# How a two-helix minibinder meets the sheet of a DUF4440 domain: a walk through side-chain swaps

The target here is a DUF4440 domain-containing protein from Paracoccaceae, and the sequence shown may be just one domain of it. The binder is a 63-residue minibinder. Structures and binding outcomes alike came out of computation; nobody measured any of them, so whether these designs really bind is unknown.

Target sequence: MTPEDLPKLYASAFGKGDAETVGTWLAPDADVVTLTGGLAEGAEEARSLMRSEFAGIFAGAKLVSGKGRLRPLGPGATILTQRYVVAGARDETGAELPRIGCQLTAMLVATREGWRVVNWALVAV

Starting binder: PPPVGSEPFRTFLREIRELNREIAIAARRIRESGGSEDARRYLEVYRRLVRAFERLVEAYAAQ

Here is the predicted structure of the unmutated complex.
């Protein structure tokens, strides 16, 4: 995973409900805010939270990619800002929700094992 | 690259954990009431997240 490829990889993982793959991008101590306002401290909590969301509100949902921007802050530190629209999310009764415009902000650092996300915030806009 | 486990990195993690809690609260309030005040709060906290990451990178570069 690289900062340049993350937007496409996330859209693919989201459509498959693949929380495990998204979890592999997170630093062990990453902080995560999910679109529902859920909080996770660390990659293990984040995978559990995302898995729950893919089994519920986002089951069968897709991300439509919008504008993305990389803001490099040095060799091995980058901020990604990526717009998405969530289509096909469902409420607790199973009724389809309107499309949700949102923005992912990811803060990435390069490690010896590759790029890792240290902060992940997906918020409705 | 910023060294994971260093004091600047630990300081960064503590700071963003607090700010992410504020963002989650603001995002929940926007969904519940849709107020422009909550949107402004969200943007303020977002700006502080970016500044925290910039400070981490600056601290690494100063070494």
């Amino acid at each position: 995973m690289t900062p340049e490829d993350l937007p496409k990889l996330y859209a693919s993982a989201f459509g498959k409900g693949d929380a495990e793959t998204v979890g592999t991008w997170l630093a062990p101590d990453a902080d995560v805010v999910t679109l529902t306002g859920g909080l996770a401290e660390g990659a293990e909590e984040a995978r559990s939270l995302m898995r729950s969301e893919f089994a519920g509100i986002f089951a069968g949902a897709k991300l439509v990619s919008g504008k993305g921007r990389l803001r490099p802050l040095g060799p091995g530190a980058t901020i990604l800002t990526q717009r998405y629209v969530v289509a096909g999310a469902r409420d607790e009764t199973g009724a389809e929700l309107p499309r949700i415009g949102c923005q992912l902000t990811a803060m990435l650092v390069a490690t010896r094992e590759g790029w890792r996300v240290v902060n992940w915030a997906l918020v409705a806009v | 690259p910023p060294p994971v486990g260093s004091e600047p990195f630990r300081t960064f993690l503590r700071e963003i954990r607090e700010l992410n809690r504020e963002i989650a609260i603001a995002a929940r309030r926007i969904r519940e009431s849709g107020g422009s005040e909550d949107a402004r709060r969200y943007l303020e906290v977002y700006r502080r997240l970016v500044r925290a990451f910039e400070r981490l990178v600056e601290a690494y570069a100063a070494q």

## The site and the starting interface

The site was mostly a β-sheet surface. Its middle was greasy, with the target's Val33, Leu73, Ile79, Met107, Val109, Val118 and Val123. Acidic residues, Asp31 and Glu41, sat towards one side, and loops around Asp29, Gly37 and Gly76 lined the edges.

The binder laid two helices over this. On helix 1, Phe9, Phe12, Leu13 and Ile16 made packing contacts, Arg17 and Arg21 formed salt bridges with the target's Asp31 and Glu41, and Asn20 hydrogen-bonded to its Asn119. On helix 2, Tyr42, Tyr46, Val50, Phe53 and Val57 covered the nonpolar strands, while Glu54 paired with the target's Arg71. Each design below was compared with the baseline, meaning the best design so far.

## Arg21, Ile23 and Phe53

The first design combined Arg21 to Val on helix 1 with Phe53 to Asn on helix 2. Were the binder to take on both, the predicted result would be a loss of binding, so the baseline stayed as it was. Arg21 had packed on the target's Leu39 and bridged to Glu41, while Phe53 had packed on Leu73, Ala77, Ile79, Met107 and Val109. The model gave no trustworthy bound arrangement for the pair. A likely reason is that Val cannot replace Arg's charge and Asn is a polar side chain in a greasy spot, though the two effects can't be separated.

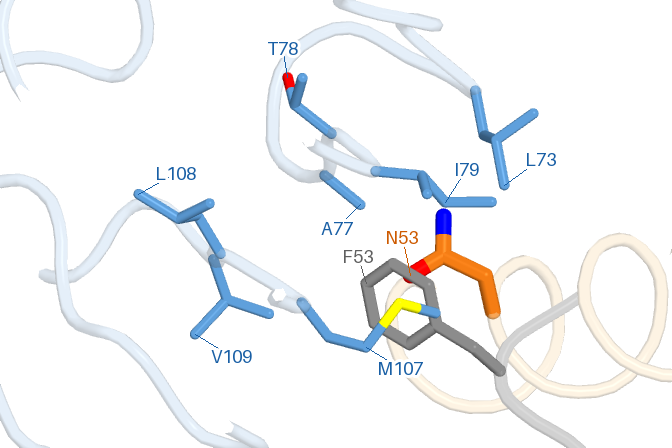
Close-up of Phe53 to Asn, old side chain gray and new one orange, with the target's Leu73, Ala77, Ile79, Met107 and Val109 among the residues in blue. Here and below, any dashes link polar atoms that lie close in one sampled model; some don't hold up in repeat predictions, and the text doesn't count them.

Next came Ile23 to Leu, in the middle of helix 1, and Ala61 to Pro, in the tail after helix 2. With these two swaps, this binder was predicted to grip the target far better, and both were carried forward. Ile23 had only grazed the target's Val33 and Val123; Leu23 packed properly on Val123. Position 61 had no steady contact before or after. Elsewhere, Pro1 now packed on the target's Ala77, Phe9 on Val109 and Ile16 on Met107, while Phe12 lost Met107 and Val118. Leu is as greasy as Ile but shaped differently, which may have suited Val123 better. That seems a small cause for so large a gain, and the contacts don't fully explain it.

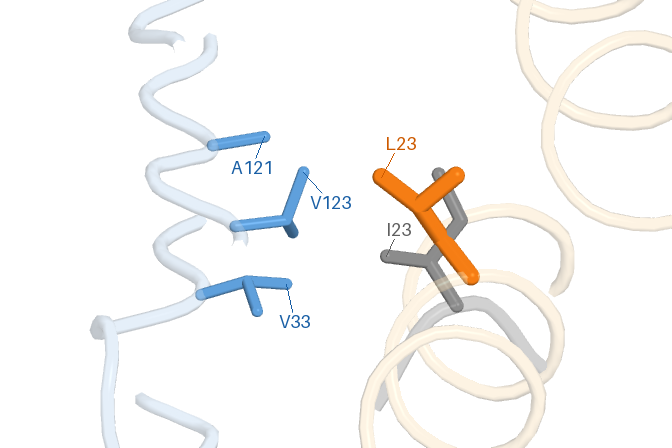
Close-up of Ile23 to Leu beside the target's Val33, Ala121 and Val123.

On the new baseline, Ala27 to Arg on helix 1 was paired with Phe53 to Leu. The combination appeared strongly detrimental to predicted binding, and neither swap was kept. Ala27 had packed on the target's Val123, and Phe53 still held its patch from Leu73 across to Val109. With both changed, the binder had no dependable predicted placement. Arg puts a long, charged side chain where a tiny one had been, and Leu, though nonpolar, is smaller than Phe and lacks its ring. Either could have contributed.

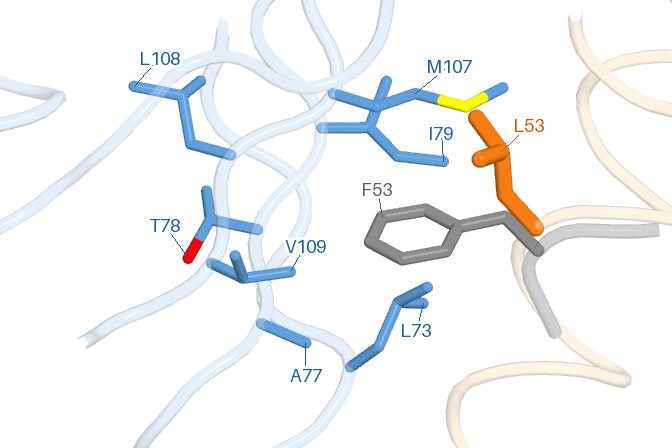
Close-up of Phe53 to Leu, laid onto the earlier design's pose, with the target's Leu73, Ala77, Ile79, Met107 and Val109 among the residues drawn.

## Helix 1 beside Asp29 and Asp31

Two helix 1 swaps followed, Leu13 to His and Ile16 to Trp. It seemed that this variant would bind the target less strongly than the baseline, by the model's prediction, so it was set aside. His13 did pick up something: its side chain hydrogen-bonded to the backbone of the target's Asp29 and packed on Asp29 and Ala30, where Leu13 had packed on Asp29 alone. Trp16 kept Met107 and Asn119 but lost Asp31. Around them, Ala24 gained packing on Val33, and Asn20 shifted its packing from Val33 to Asp31. Phe9 lost Val109, and Arg17 lost a salt bridge with Glu41. Trp's bulk may have disturbed the neighbouring contacts, at a cost the new hydrogen bond didn't cover.

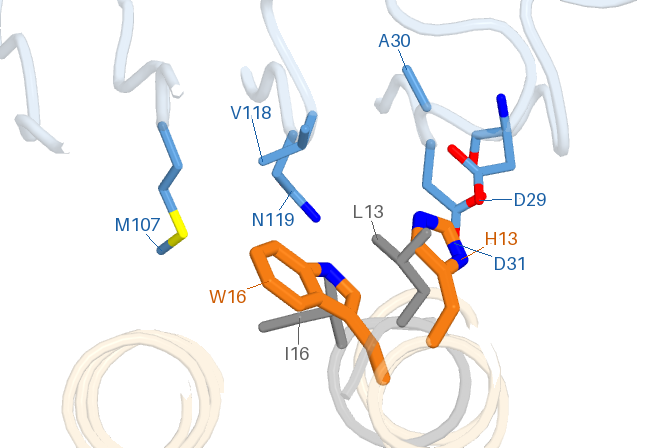
Close-up of Leu13 to His and Ile16 to Trp near the target's Asp29, Ala30, Asp31, Met107, Val118 and Asn119.

The same stretch was then changed with Ile16 to Val and Asn20 to Ala. Should the binder carry both, its affinity for the target was predicted to rise, and they joined the baseline. On paper this looks odd. Ile16 had packed on the target's Asp31, Met107 and Asn119, whereas Val16 only brushed Asp31. Asn20 had hydrogen-bonded to Asp31 and Asn119 and packed on Val33, whereas Ala20 simply packed on Asp31. In exchange, Val4 reached Thr111, Ala24 packed on Val33 and Ile30 on Ala124, while Leu23 and Ala27 lost Val123 and Arg31 lost Ala124. Two smaller side chains may have relieved crowding here, but the contact changes alone don't settle it, nor do they show which swap mattered.

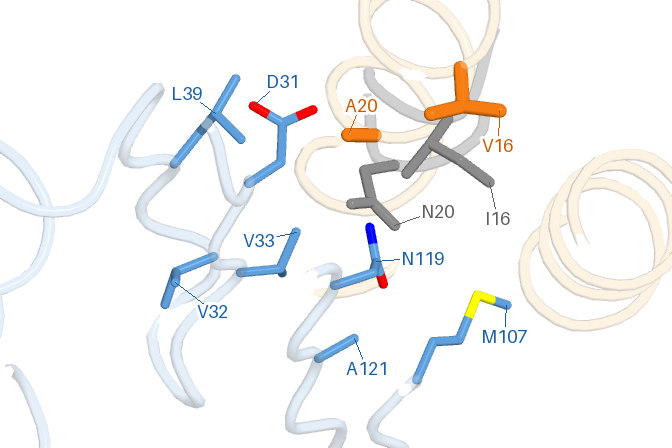
Close-up of Ile16 to Val and Asn20 to Ala, with the target's Asp31, Val33, Met107 and Asn119 among the residues drawn.

## Leu13, position 20 and Tyr42

Leu13 to Tyr, at the Asp29 end of helix 1, was tried with Tyr42 to His, near the start of helix 2. Were the binder to take on this pair, the computed result would be a large loss of binding; the baseline was unchanged. Leu13 had packed on the target's Asp29 and Tyr42 on its Val123, and the model could no longer place the binder with any assurance. Tyr is bulkier than Leu, and His is more polar than Tyr against a valine, so either swap might be to blame.

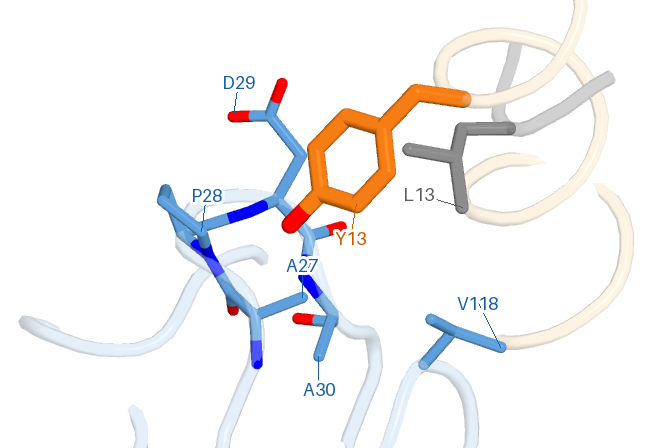
Close-up of Leu13 to Tyr, laid onto the earlier design's pose, near the target's Ala27, Pro28, Asp29, Ala30 and Val118.

Ala20 to Phe on helix 1 then came together with Tyr42 to Asp on helix 2. With both, this binder was predicted to grip the target far worse, and it was dropped. Ala20 had packed on the target's Asp31, and Tyr42 again on Val123. No believable complex came back. Phe is far larger than Ala, and Asp puts a negative charge beside a greasy valine, a plausible double penalty that this design can't divide up.

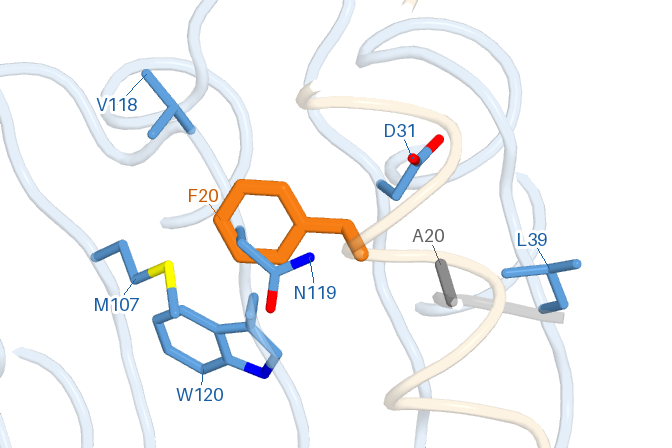
Close-up of Ala20 to Phe, laid onto the earlier design's pose, near the target's Asp31, Leu39, Met107, Val118, Asn119 and Trp120.

## Val57, Ala27 and Tyr42 again

Val57 to Ser, towards the end of helix 2, was tested by itself. It appeared strongly detrimental to predicted binding, and Val57 stayed. That valine had packed on the target's Leu73 and Ala77, and with Ser there the predicted complex was no longer reliable. Ser is smaller and polar, so the simplest inference is that it covers this nonpolar patch poorly. As the only change, the drop belongs to this swap.

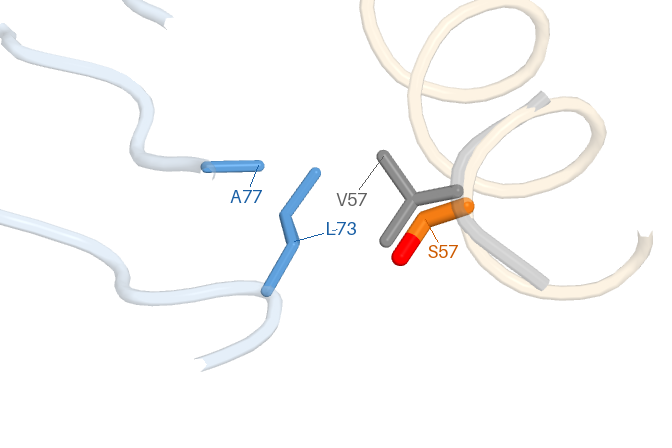
Close-up of Val57 to Ser, laid onto the earlier design's pose, with the target's Leu73 and Ala77.

Ala27 to Phe on helix 1 was combined with Tyr42 to Pro on helix 2. It seemed, going by the prediction, that this variant would bind the target much less strongly than the baseline, which therefore stood. Ala27 had been grazing the target's Val33, Gly37, Leu122 and Val123, and Tyr42 had packed on Val123. The model lost confidence in where the binder sat. Phe may be too large for a spot where Ala lay so near the target, and Pro both removes Tyr's ring and tends to disrupt a helix. The two remain entangled.

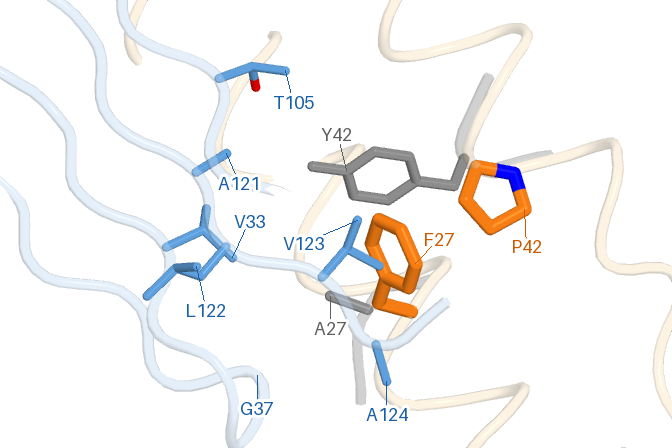
Close-up of Ala27 to Phe and Tyr42 to Pro, laid onto the earlier design's pose, with the target's Val33, Gly37, Leu122 and Val123 among the residues drawn.

## Ile30, Pro1 and Arg28

Ile30 to Tyr, late in helix 1, was another lone swap. Should the binder carry it, its affinity for the target was predicted to fall, so Ile30 was retained. Ile30 had packed on the target's Val123 and Ala124. Tyr30 made only glancing contact with those two and Val125, and over on helix 2 Leu49 lost its packing on Met107. The larger, partly polar Tyr probably fits this small greasy patch less well than Ile.

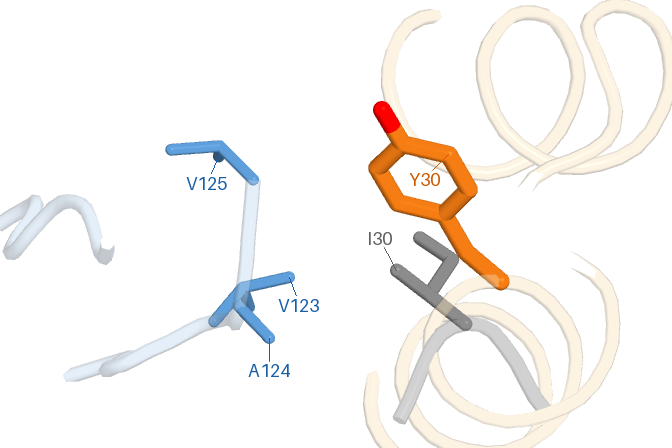
Close-up of Ile30 to Tyr near the target's Val123, Ala124 and Val125.

At the very start of the chain, Pro1 to Lys was tried alone. Were the binder to take on this swap, the expected result would be a large loss of binding, and Pro1 was kept. Pro1 had packed on the target's Gly76, Ala77 and Val109; with Lys1, the prediction offered no firm bound arrangement. A charged side chain is a poor match for that nonpolar surface, which may be the reason, though the size of the drop is surprising for a chain end.

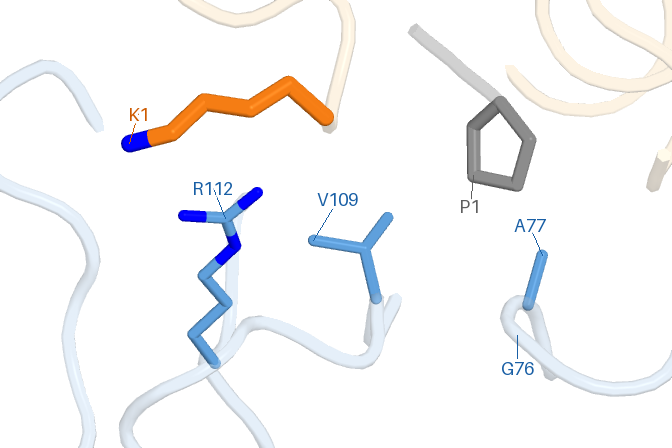
Close-up of Pro1 to Lys, laid onto the earlier design's pose, near the target's Gly76, Ala77, Val109 and Arg112.

Arg28 to Pro, in the body of helix 1, was also a single change. With it, this binder was predicted to grip the target far worse, and the baseline held. Arg28 had made only light contact with the target's Thr36 and Gly37, so lost contacts hardly account for the result. Pro is a well-known helix breaker, and the likelier explanation is damage to helix 1 itself. The modelled complex was no longer trustworthy.

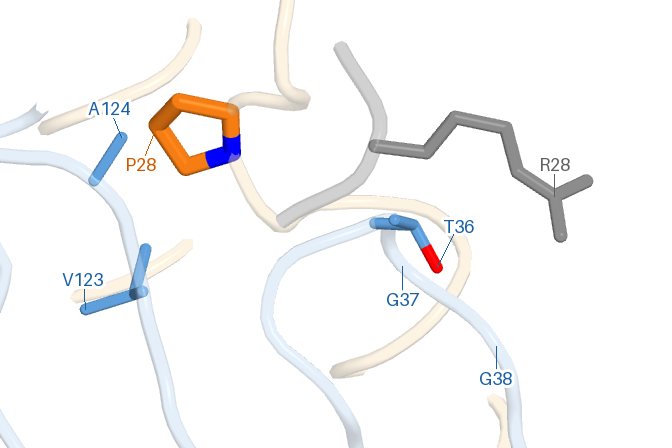
Close-up of Arg28 to Pro, laid onto the earlier design's pose, near the target's Thr36, Gly37, Gly38, Val123 and Ala124.

## Position 16 and Tyr46

Helix 1 came up again with Val16 to Ala, on its own. The swap appeared beneficial to predicted binding and was carried forward. Position 16 itself hardly changed, since Val and Ala both merely skimmed the target's Asp31. Nearby, Phe12 packed on Val118 again and Arg17 gained a hydrogen bond from its backbone to Asp31, while Val4 lost Thr111 and Glu54 lost Leu73. A smaller side chain may simply leave its neighbours more room, but that is a tentative reading.

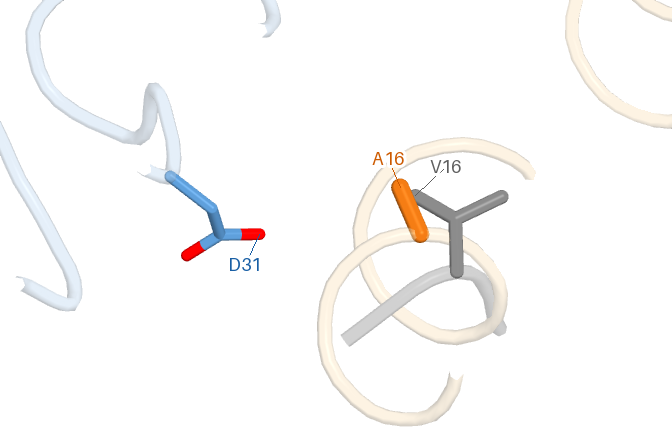
Close-up of Val16 to Ala beside the target's Asp31.

On helix 2, Tyr46 to Glu was tried alone. It seemed that this variant would bind the target about as strongly as the baseline, as far as the model could tell, so it was not adopted. Tyr46 had packed on the target's Thr105 and Met107; Glu46 hydrogen-bonded to Thr105 instead. Glu54 regained packing on Leu73, but Phe12 lost Val118 and Leu13 lost Asp29. The new polar contact may roughly have paid for the lost packing.

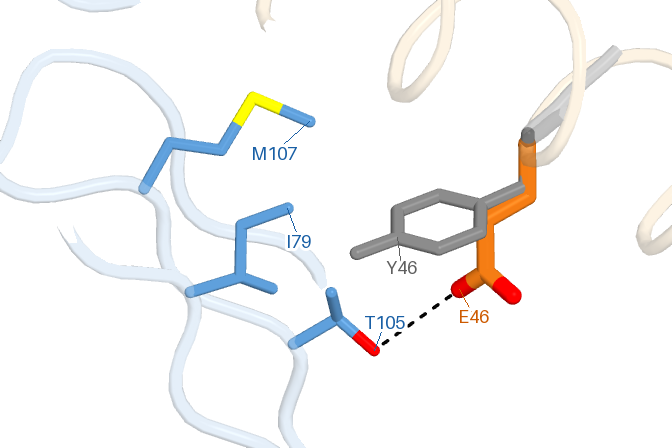
Close-up of Tyr46 to Glu near the target's Ile79, Thr105 and Met107.

## Helix 2 over Ile79 and Met107

Phe53 to Tyr was made without any partner. Should the binder carry it, its affinity for the target was predicted to fall sharply, and Phe53 stayed. Phe53 had packed on the target's Leu73, Ile79, Met107 and Val109, and the Tyr version gave no secure placement. Tyr keeps the ring but adds a hydroxyl, which probably sits badly in such nonpolar surroundings.

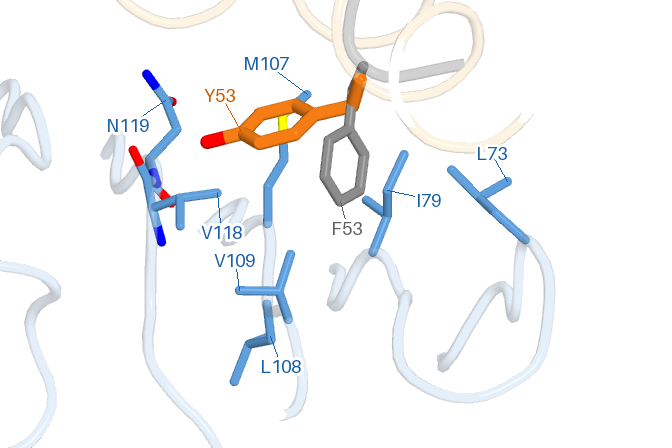
Close-up of Phe53 to Tyr, laid onto the earlier design's pose, with the target's Leu73, Ile79, Met107 and Val109 among the residues drawn.

Leu49 to Phe and Val50 to Ala, neighbours on helix 2, were changed together. Were the binder to take on both, the modelled result would be a large loss of binding, and neither was kept. Leu49 had packed on the target's Met107, and Val50 on Ile79 and Met107. The model could not dock this version convincingly. One side chain grew and the other shrank, so the match to Met107 may have suffered from either.

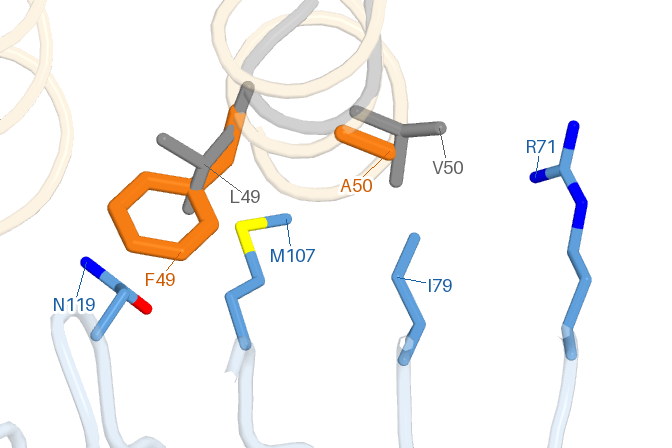
Close-up of Leu49 to Phe and Val50 to Ala, laid onto the earlier design's pose, near the target's Arg71, Ile79, Met107 and Asn119.

## The best design overall

The best design was the baseline that took in Val16 to Ala. Relative to the starting binder it carried Ile16 to Ala, Asn20 to Ala, Ile23 to Leu and Ala61 to Pro, and it was predicted to bind far better than that starting point.

Final binder: PPPVGSEPFRTFLREARELARELAIAARRIRESGGSEDARRYLEVYRRLVRAFERLVEAYPAQ

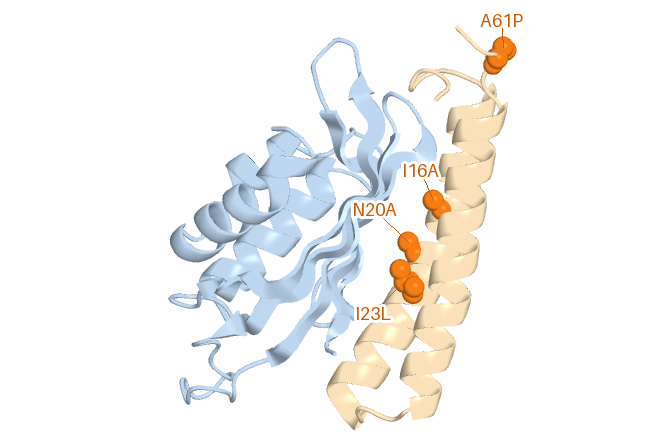
The whole final complex, target pale blue and binder pale orange, with the side chains that differ from the start shown as orange spheres.

## What this target wants from a binder

The predictions favor a greasy helix 2 over the target's Leu73, Ala77, Ile79, Met107 and Val109. Phe53 is the centrepiece: Tyr failed there on its own, and Asn and Leu fared badly in company, so an aromatic ring with no polar group looks best. Val57 should stay nonpolar, since Ser alone was costly. Leu49 and Val50 are best left alone, though they were only tested together. Tyr46 is more forgiving, with Glu predicted to do equally well.

On helix 1, the predictions favor small side chains near the target's Asp31. Ala at 16 helped by itself, and Ala at 20 arrived with a gain it shared with another swap. Trp at 16 and Phe at 20 both appeared in weaker designs, again with partners. Arg17 and Arg21 suit the acidic Asp31 and Glu41; Arg17 was never varied, and Arg21 was replaced only alongside Phe53.

Around the edges, a nonpolar Ile30 is favored over Tyr, and Pro1 over Lys. Ala27, Leu13 and Tyr42 are probably worth keeping, though every swap there came with another. The main things to avoid are polar or charged groups against the greasy strands, bulk where helix 1 runs close to the target, and proline within the helices.